# Shaping a minibinder against elongation factor Ts

The target is bacterial elongation factor Ts, the nucleotide exchange factor for elongation factor Tu.

Target sequence, possibly a single domain of the protein: MPGIIESYIHTGNTIGVLVEISCQSDWGARTSELKALAKDIAMQVAACPTVKYVKRTDISTDLVRQEKAIEMSREDLSDQPANVKEKIVRQRVEKRLKEMSLYEQPYIRDLNITVEDLVKLHIAKLSENIQVCRFVRFMVGESANPSPPTSGSGVPRKPLPNPPEPLASEEKLE

Starting minibinder, 65 residues: SNDFVEELKELLEEAAKELGAEDPEEVFDAFLDFYIDFTQKNGISDVYEAFLKALKMFLKKIKKQ

The site combines a patch around target Y8, H10, I15, A46 and A47 with a loop bearing P106, I108, R109 and L111. The binder's second helix sets I36 against the patch and pairs D29 with target R109, while its third helix lays V47, Y48 and F51 against the loop.

All structures and binding effects here come from computation, not measurement. Each step makes one or two replacements in the reference, the best design so far.

## Step 1

True or false: S to Q at binder position 1 changes predicted binding very little.

Result: True. The serine has no stable partner, and the glutamine only grazes target L111 and N112. Binder Q40 gains a hydrogen bond to the target A46 backbone, without evident benefit. The starting design remains the reference.

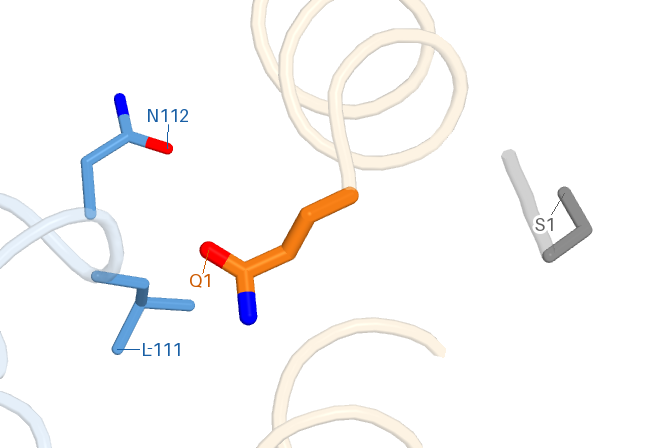
S to Q at position 1, with the old binder laid onto the new pose, the old side chain gray, the new one orange, and target L111 and N112 blue. In every panel, a dashed line is a polar contact in that particular model; the text follows the consensus of the predictions, so the two can differ.

## Step 2

Is the interaction likely to be reinforced by T to W at position 39 together with Y to M at position 48?

Result: No, it is predicted to be severely undermined. Tryptophan lies against target I15, P49 and M139 but loses threonine's hydrogen bond to the target A47 backbone. Methionine keeps tyrosine's partners. The binder shifts, and its I36 leaves target Y8 and A47. The bulky tryptophan may be responsible, though neither replacement is tested alone.

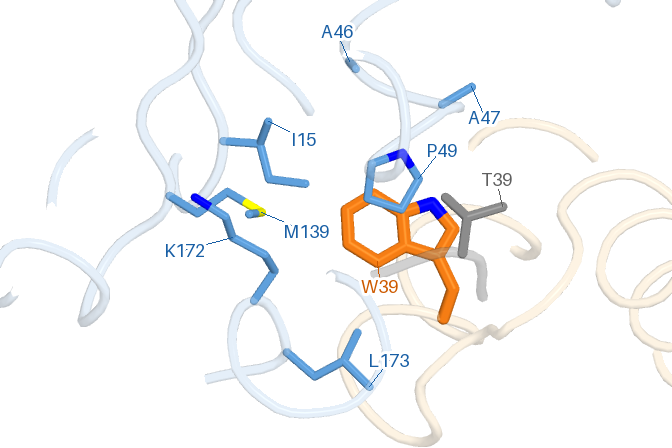
T to W at position 39, with target residues including I15, A47, P49 and M139.

## Step 3

Consider Y to H at position 48. Does it raise, lower or preserve predicted binding?

Result: It raises it, and H48 enters the reference. Tyrosine touches target P106 and L111, while the smaller histidine keeps only L111. Binder V47 now also reaches that leucine, and binder Q40 bonds to the target A46 backbone. A smaller ring may let its neighbors settle more favorably.

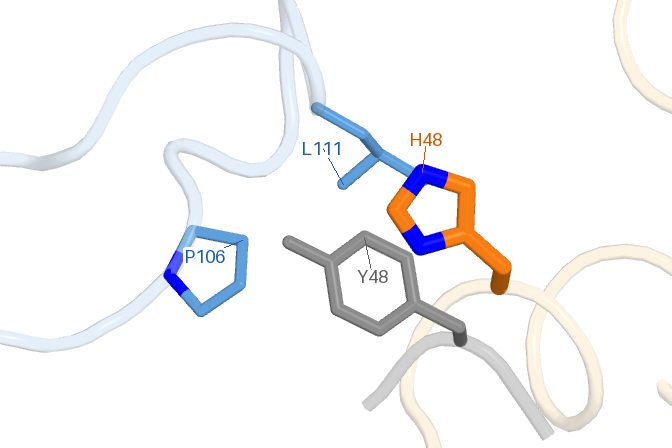
Y to H at position 48, with target P106 and L111.

## Step 4

True or false: Q to H at position 40 would cost the binder some of its predicted binding.

Result: False; binding is retained, and the reference stands. Like glutamine, histidine contacts target I15 and M139 and bonds to the A46 backbone. It gives up a hydrogen bond to target R137 but adds packing against P49, perhaps an even trade.

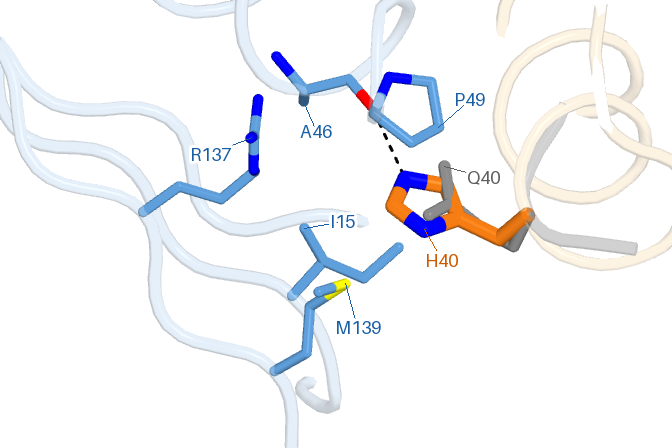
Q to H at position 40, with target I15, A46, P49, R137 and M139.

## Step 5

True or false: I to L at position 36, with I to K at position 44, makes little difference to binding.

Result: False; predicted binding deteriorates sharply. In the reference, binder I36 nestles among target Y8, H10, A46 and A47, whereas binder I44, in a loop, only brushes target E99. The variant cannot be placed reliably, so its contacts are unknown. Altered shape at position 36 is a plausible but unisolated cause.

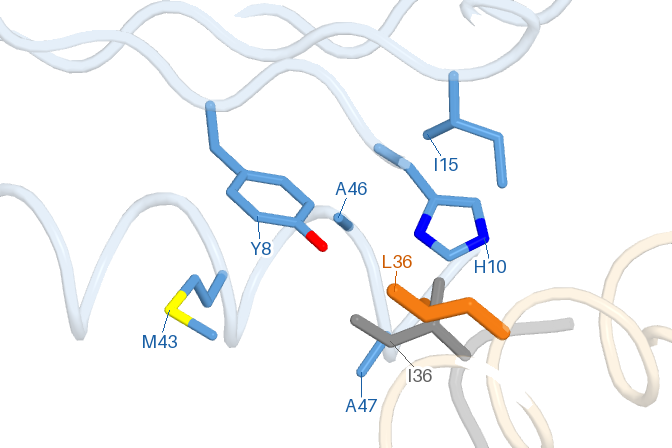
I to L at position 36, with target Y8, H10, I15, M43, A46 and A47.

## Step 6

Are F to L at position 28 and I to W at position 36 likely to reinforce the interaction?

Result: No, they are expected to weaken it greatly. The pair removes a ring that rests on target R109 and puts a much larger side chain at the Y8 patch. No dependable binding arrangement emerges. Tryptophan may be too big, although the lost phenylalanine could also matter.

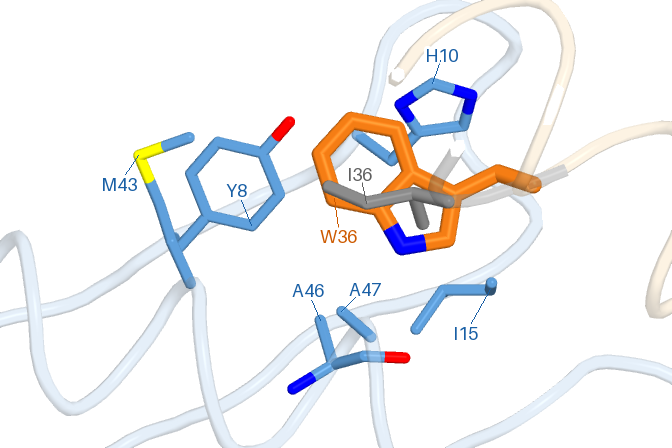
I to W at position 36, with target Y8, H10, I15, M43, A46 and A47.

## Step 7

Consider I to F at position 36 plus H to M at position 48. Does modelled binding rise, fall or hold?

Result: It falls. Phenylalanine keeps isoleucine's partners and adds target I15, while methionine adds target P106 to L111. Yet the binder shifts, its D33 losing a hydrogen bond to target T11 and its L32 leaving target R109. Extra local packing may come at the expense of overall fit.

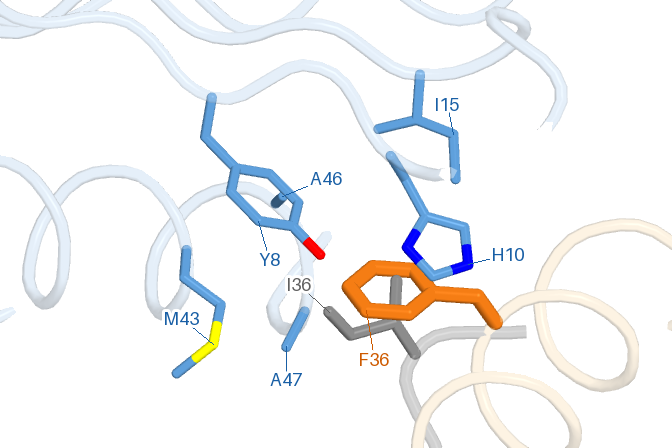
I to F at position 36, with target Y8, H10, I15, M43, A46 and A47.

## Step 8

True or false: D to Q at position 37 would cost the binder some of its binding.

Result: True, and the predicted loss is large. From the second helix, aspartate both touches and hydrogen bonds to target H10. The longer, neutral glutamine merely skims target H10, T14 and I15, and the binder moves. This suggests that a short, negatively charged acceptor suits the histidine.

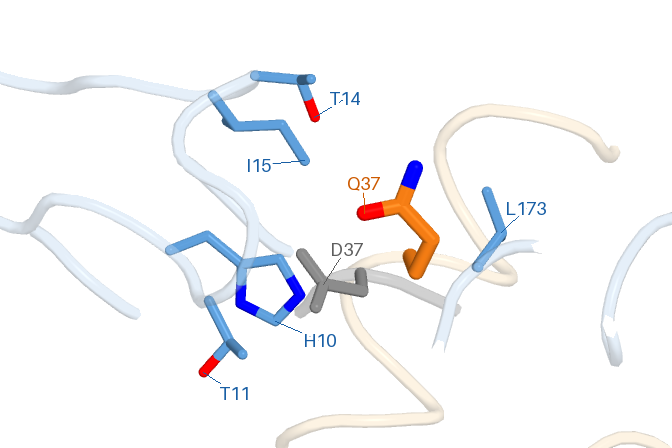
D to Q at position 37, with target residues including H10, T11, T14 and I15.

## Step 9

True or false: compared with the reference, D to I at position 33 hardly changes computed binding.

Result: True, so the reference stays. Aspartate's hydrogen bond to target T11 gives way to isoleucine's packing against H10 and T11, and binder L32 picks up target M43. Either the bond contributes little or the new packing compensates.

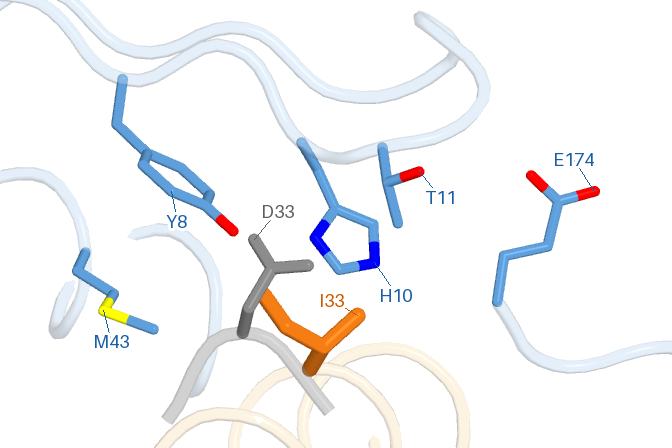
D to I at position 33, with target residues including Y8, H10, T11 and M43.

## Step 10

Is the interaction likely to be strengthened by I to K at position 36 with Q to D at position 40?

Result: No, it is predicted to be far weaker, and the variant has no trustworthy placement. Lysine brings charge to the position packed among target Y8, H10, A46 and A47. Aspartate shortens and charges the side chain that reaches target I15, M139 and R137. Burying either charge could be costly.

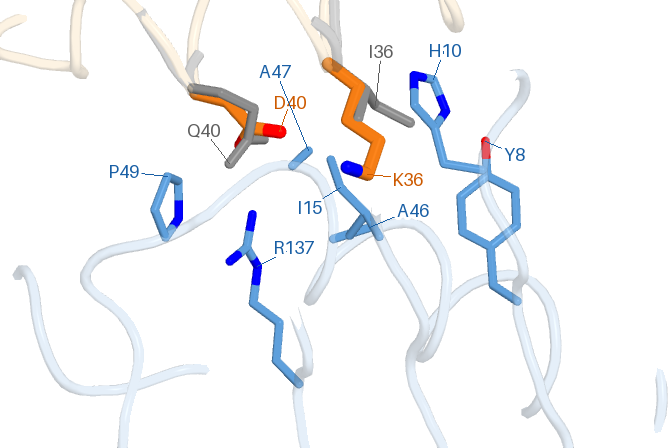
I to K at position 36 and Q to D at position 40, laid onto the earlier design's pose, with target residues including Y8, H10, I15 and R137.

## Step 11

Consider L to R at position 32. Does it raise, lower or preserve expected binding?

Result: It preserves it, leaving the reference unchanged. Leucine rests against target I108 and R109. Arginine instead lies along target Y8 and M43 and hydrogen bonds to Y8. These gains may offset the lost packing and the nearby positive charge of target R109.

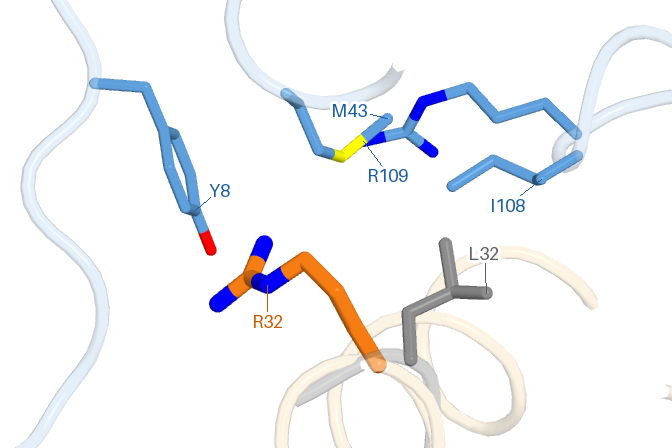
L to R at position 32, with target Y8, M43, I108 and R109.

## Step 12

True or false: F to E at position 51 would sacrifice some binding.

Result: True, predicted binding drops. Glutamate still reaches from the third helix to target I108 and L111, as phenylalanine does. However, a carboxylate is probably a poorer partner than an aromatic ring for these hydrophobic side chains. Binder F4 also loses touch with target L111.

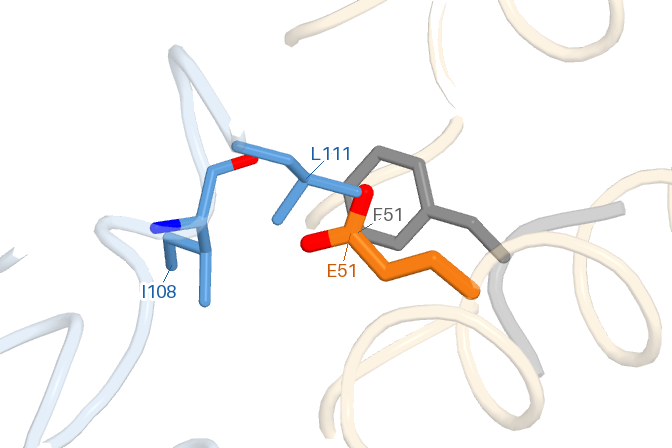
F to E at position 51, with target I108 and L111.

## Step 13

True or false: Q to I at position 40, combined with H to F at position 48, changes binding very little.

Result: False; modelled binding deteriorates greatly. Isoleucine meets target I15, P49 and M139 but cannot make glutamine's hydrogen bonds to R137 and the A46 backbone. Phenylalanine adds target P106 to L111, while binder I36 loses target A46. Lost polar bonding, the larger ring at position 48, or both may be responsible.

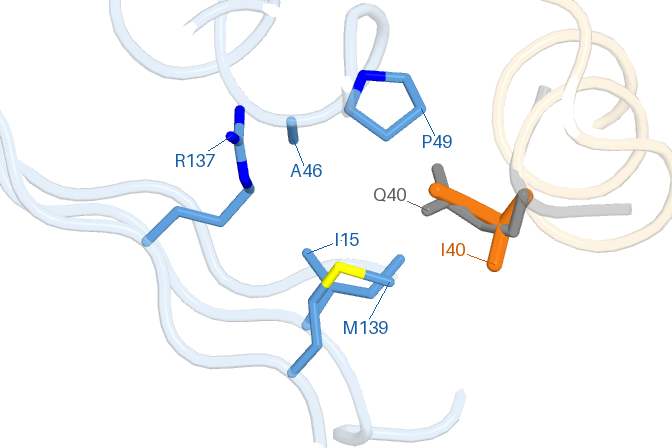
Q to I at position 40, with target I15, A46, P49, R137 and M139.

## Step 14

Is F to V at position 51 likely to reinforce the interaction?

Result: No, it is predicted to undermine it. Phenylalanine spans target I108 and L111, whereas valine reaches only L111. Binder F28 and Y35 pick up target I108 without making good the loss. Together with step 12, this suggests that position 51 needs both size and hydrophobic character.

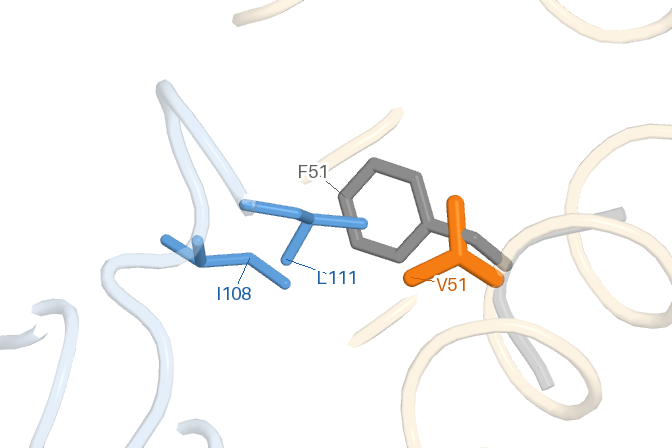
F to V at position 51, with target I108 and L111.

## Step 15

Consider D to N at position 33. Is predicted binding raised, lowered or preserved?

Result: It is preserved, and the reference keeps aspartate. Asparagine retains the hydrogen bond to target T11 and adds another to H10. Neither the negative charge nor the extra bond appears decisive here.

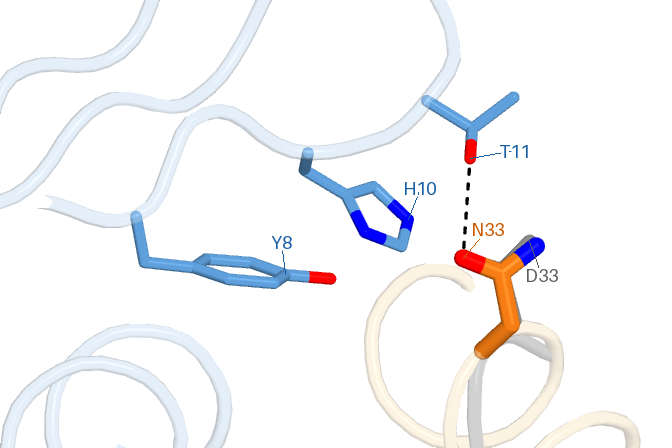
D to N at position 33, with target Y8, H10 and T11.

## Step 16

True or false: L to F at position 8, with S to G at position 45, would cost the binder some binding.

Result: False; it gains predicted binding, and both replacements join the reference. Position 8, in the first helix, has no lasting target contact before or after. In the loop, glycine drops serine's faint touch on target K95, and neighboring binder I44 now meets target C48. The contacts explain little. Better internal packing or an easier loop turn is conceivable, but neither replacement can be credited alone.

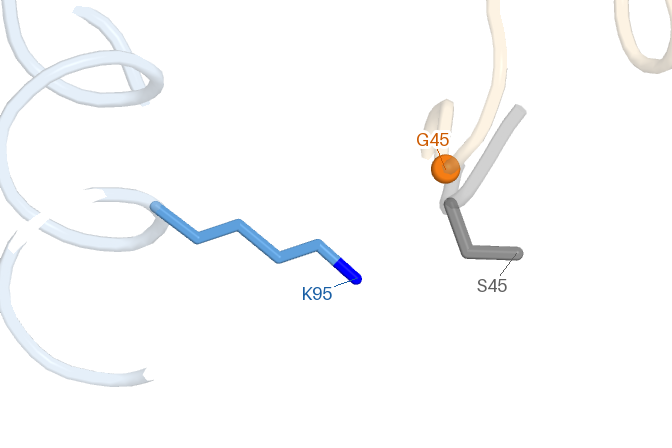
S to G at position 45, with target K95.

## Step 17

True or false: D to P at position 33 leaves binding close to that of the reference.

Result: False; computed binding falls steeply. Proline loses the hydrogen bond to target T11 and only grazes H10, and a new salt bridge from binder E25 to target R109 does not compensate. Since isoleucine loses the same bond harmlessly, the likelier cause is proline's tendency to disrupt a helix.

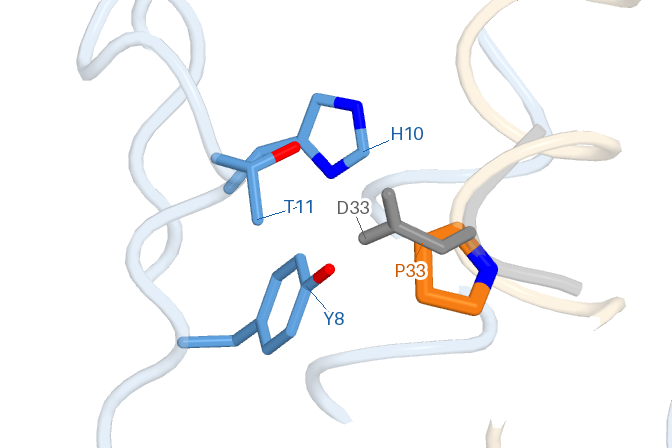
D to P at position 33, with target Y8, H10 and T11.

## Step 18

Is the interaction likely to be reinforced by Q to H at position 40, now alongside binder F8 and G45?

Result: No, it is predicted to stay much as it is, and glutamine remains. Histidine keeps target I15 and M139, trading the bond to R137 for P49 packing and a bond to the A46 backbone. As in step 4, the exchange appears balanced.

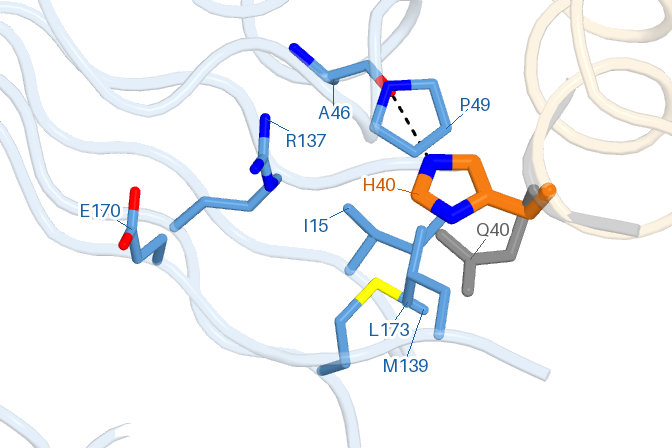
Q to H at position 40, with target residues including I15, A46, P49, R137 and M139.

## Step 19

Consider K to E at position 56. Does it raise, lower or preserve modelled binding?

Result: It preserves it, and the replacement is not kept. Neither side chain at this third-helix position engages the target consistently, which probably explains why reversing the charge matters so little.

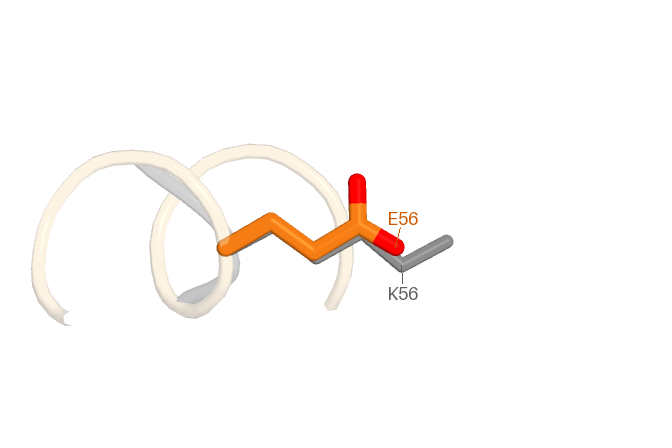
K to E at position 56, with no target residue near enough to be drawn.

## The best design

The best design carries L to F at position 8, S to G at position 45 and Y to H at position 48. It is predicted to bind far better than the start, with a confidently modelled interface.

Final sequence: SNDFVEEFKELLEEAAKELGAEDPEEVFDAFLDFYIDFTQKNGIGDVHEAFLKALKMFLKKIKKQ

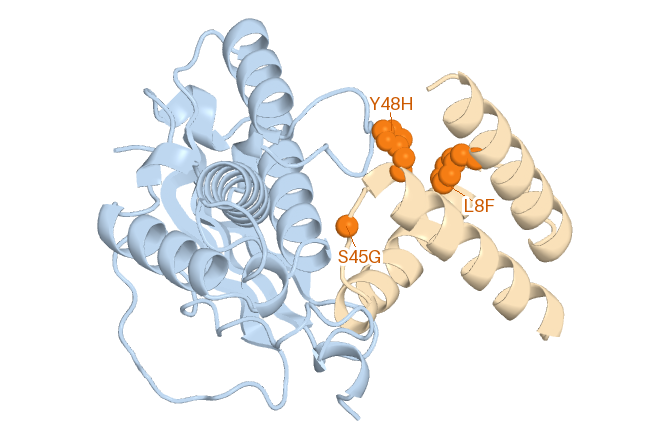
The whole final complex, with the target pale blue, the binder pale orange and the side chains that differ from the start as orange spheres.

## What does this target want from a binder?

The predictions favor an intact second helix with aspartate at position 37 to bond with target H10, and a large hydrophobic side chain at position 51 to span target I108 and L111. Single replacements support both preferences. They also favor isoleucine at position 36, against target Y8, H10, M43, A46 and A47, although every alternative there comes with a second replacement.

At binder position 40, glutamine and histidine score alike, each combining packing with hydrogen bonding. Histidine is preferred to tyrosine at position 48, and F8 and G45 are favored as a pair. The best design also keeps binder T39 bonded to the target A47 backbone and binder D29 paired with target R109, neither tested in isolation. There is latitude for arginine at binder position 32, isoleucine or asparagine at 33, glutamine at 1 and glutamate at 56.

The predictions argue against proline at binder position 33, glutamine at 37, and a small or acidic residue at 51. Less certainly, because the evidence comes from pairs, they discourage added bulk at 36 or 39, charge at 36, and aspartate or isoleucine at 40.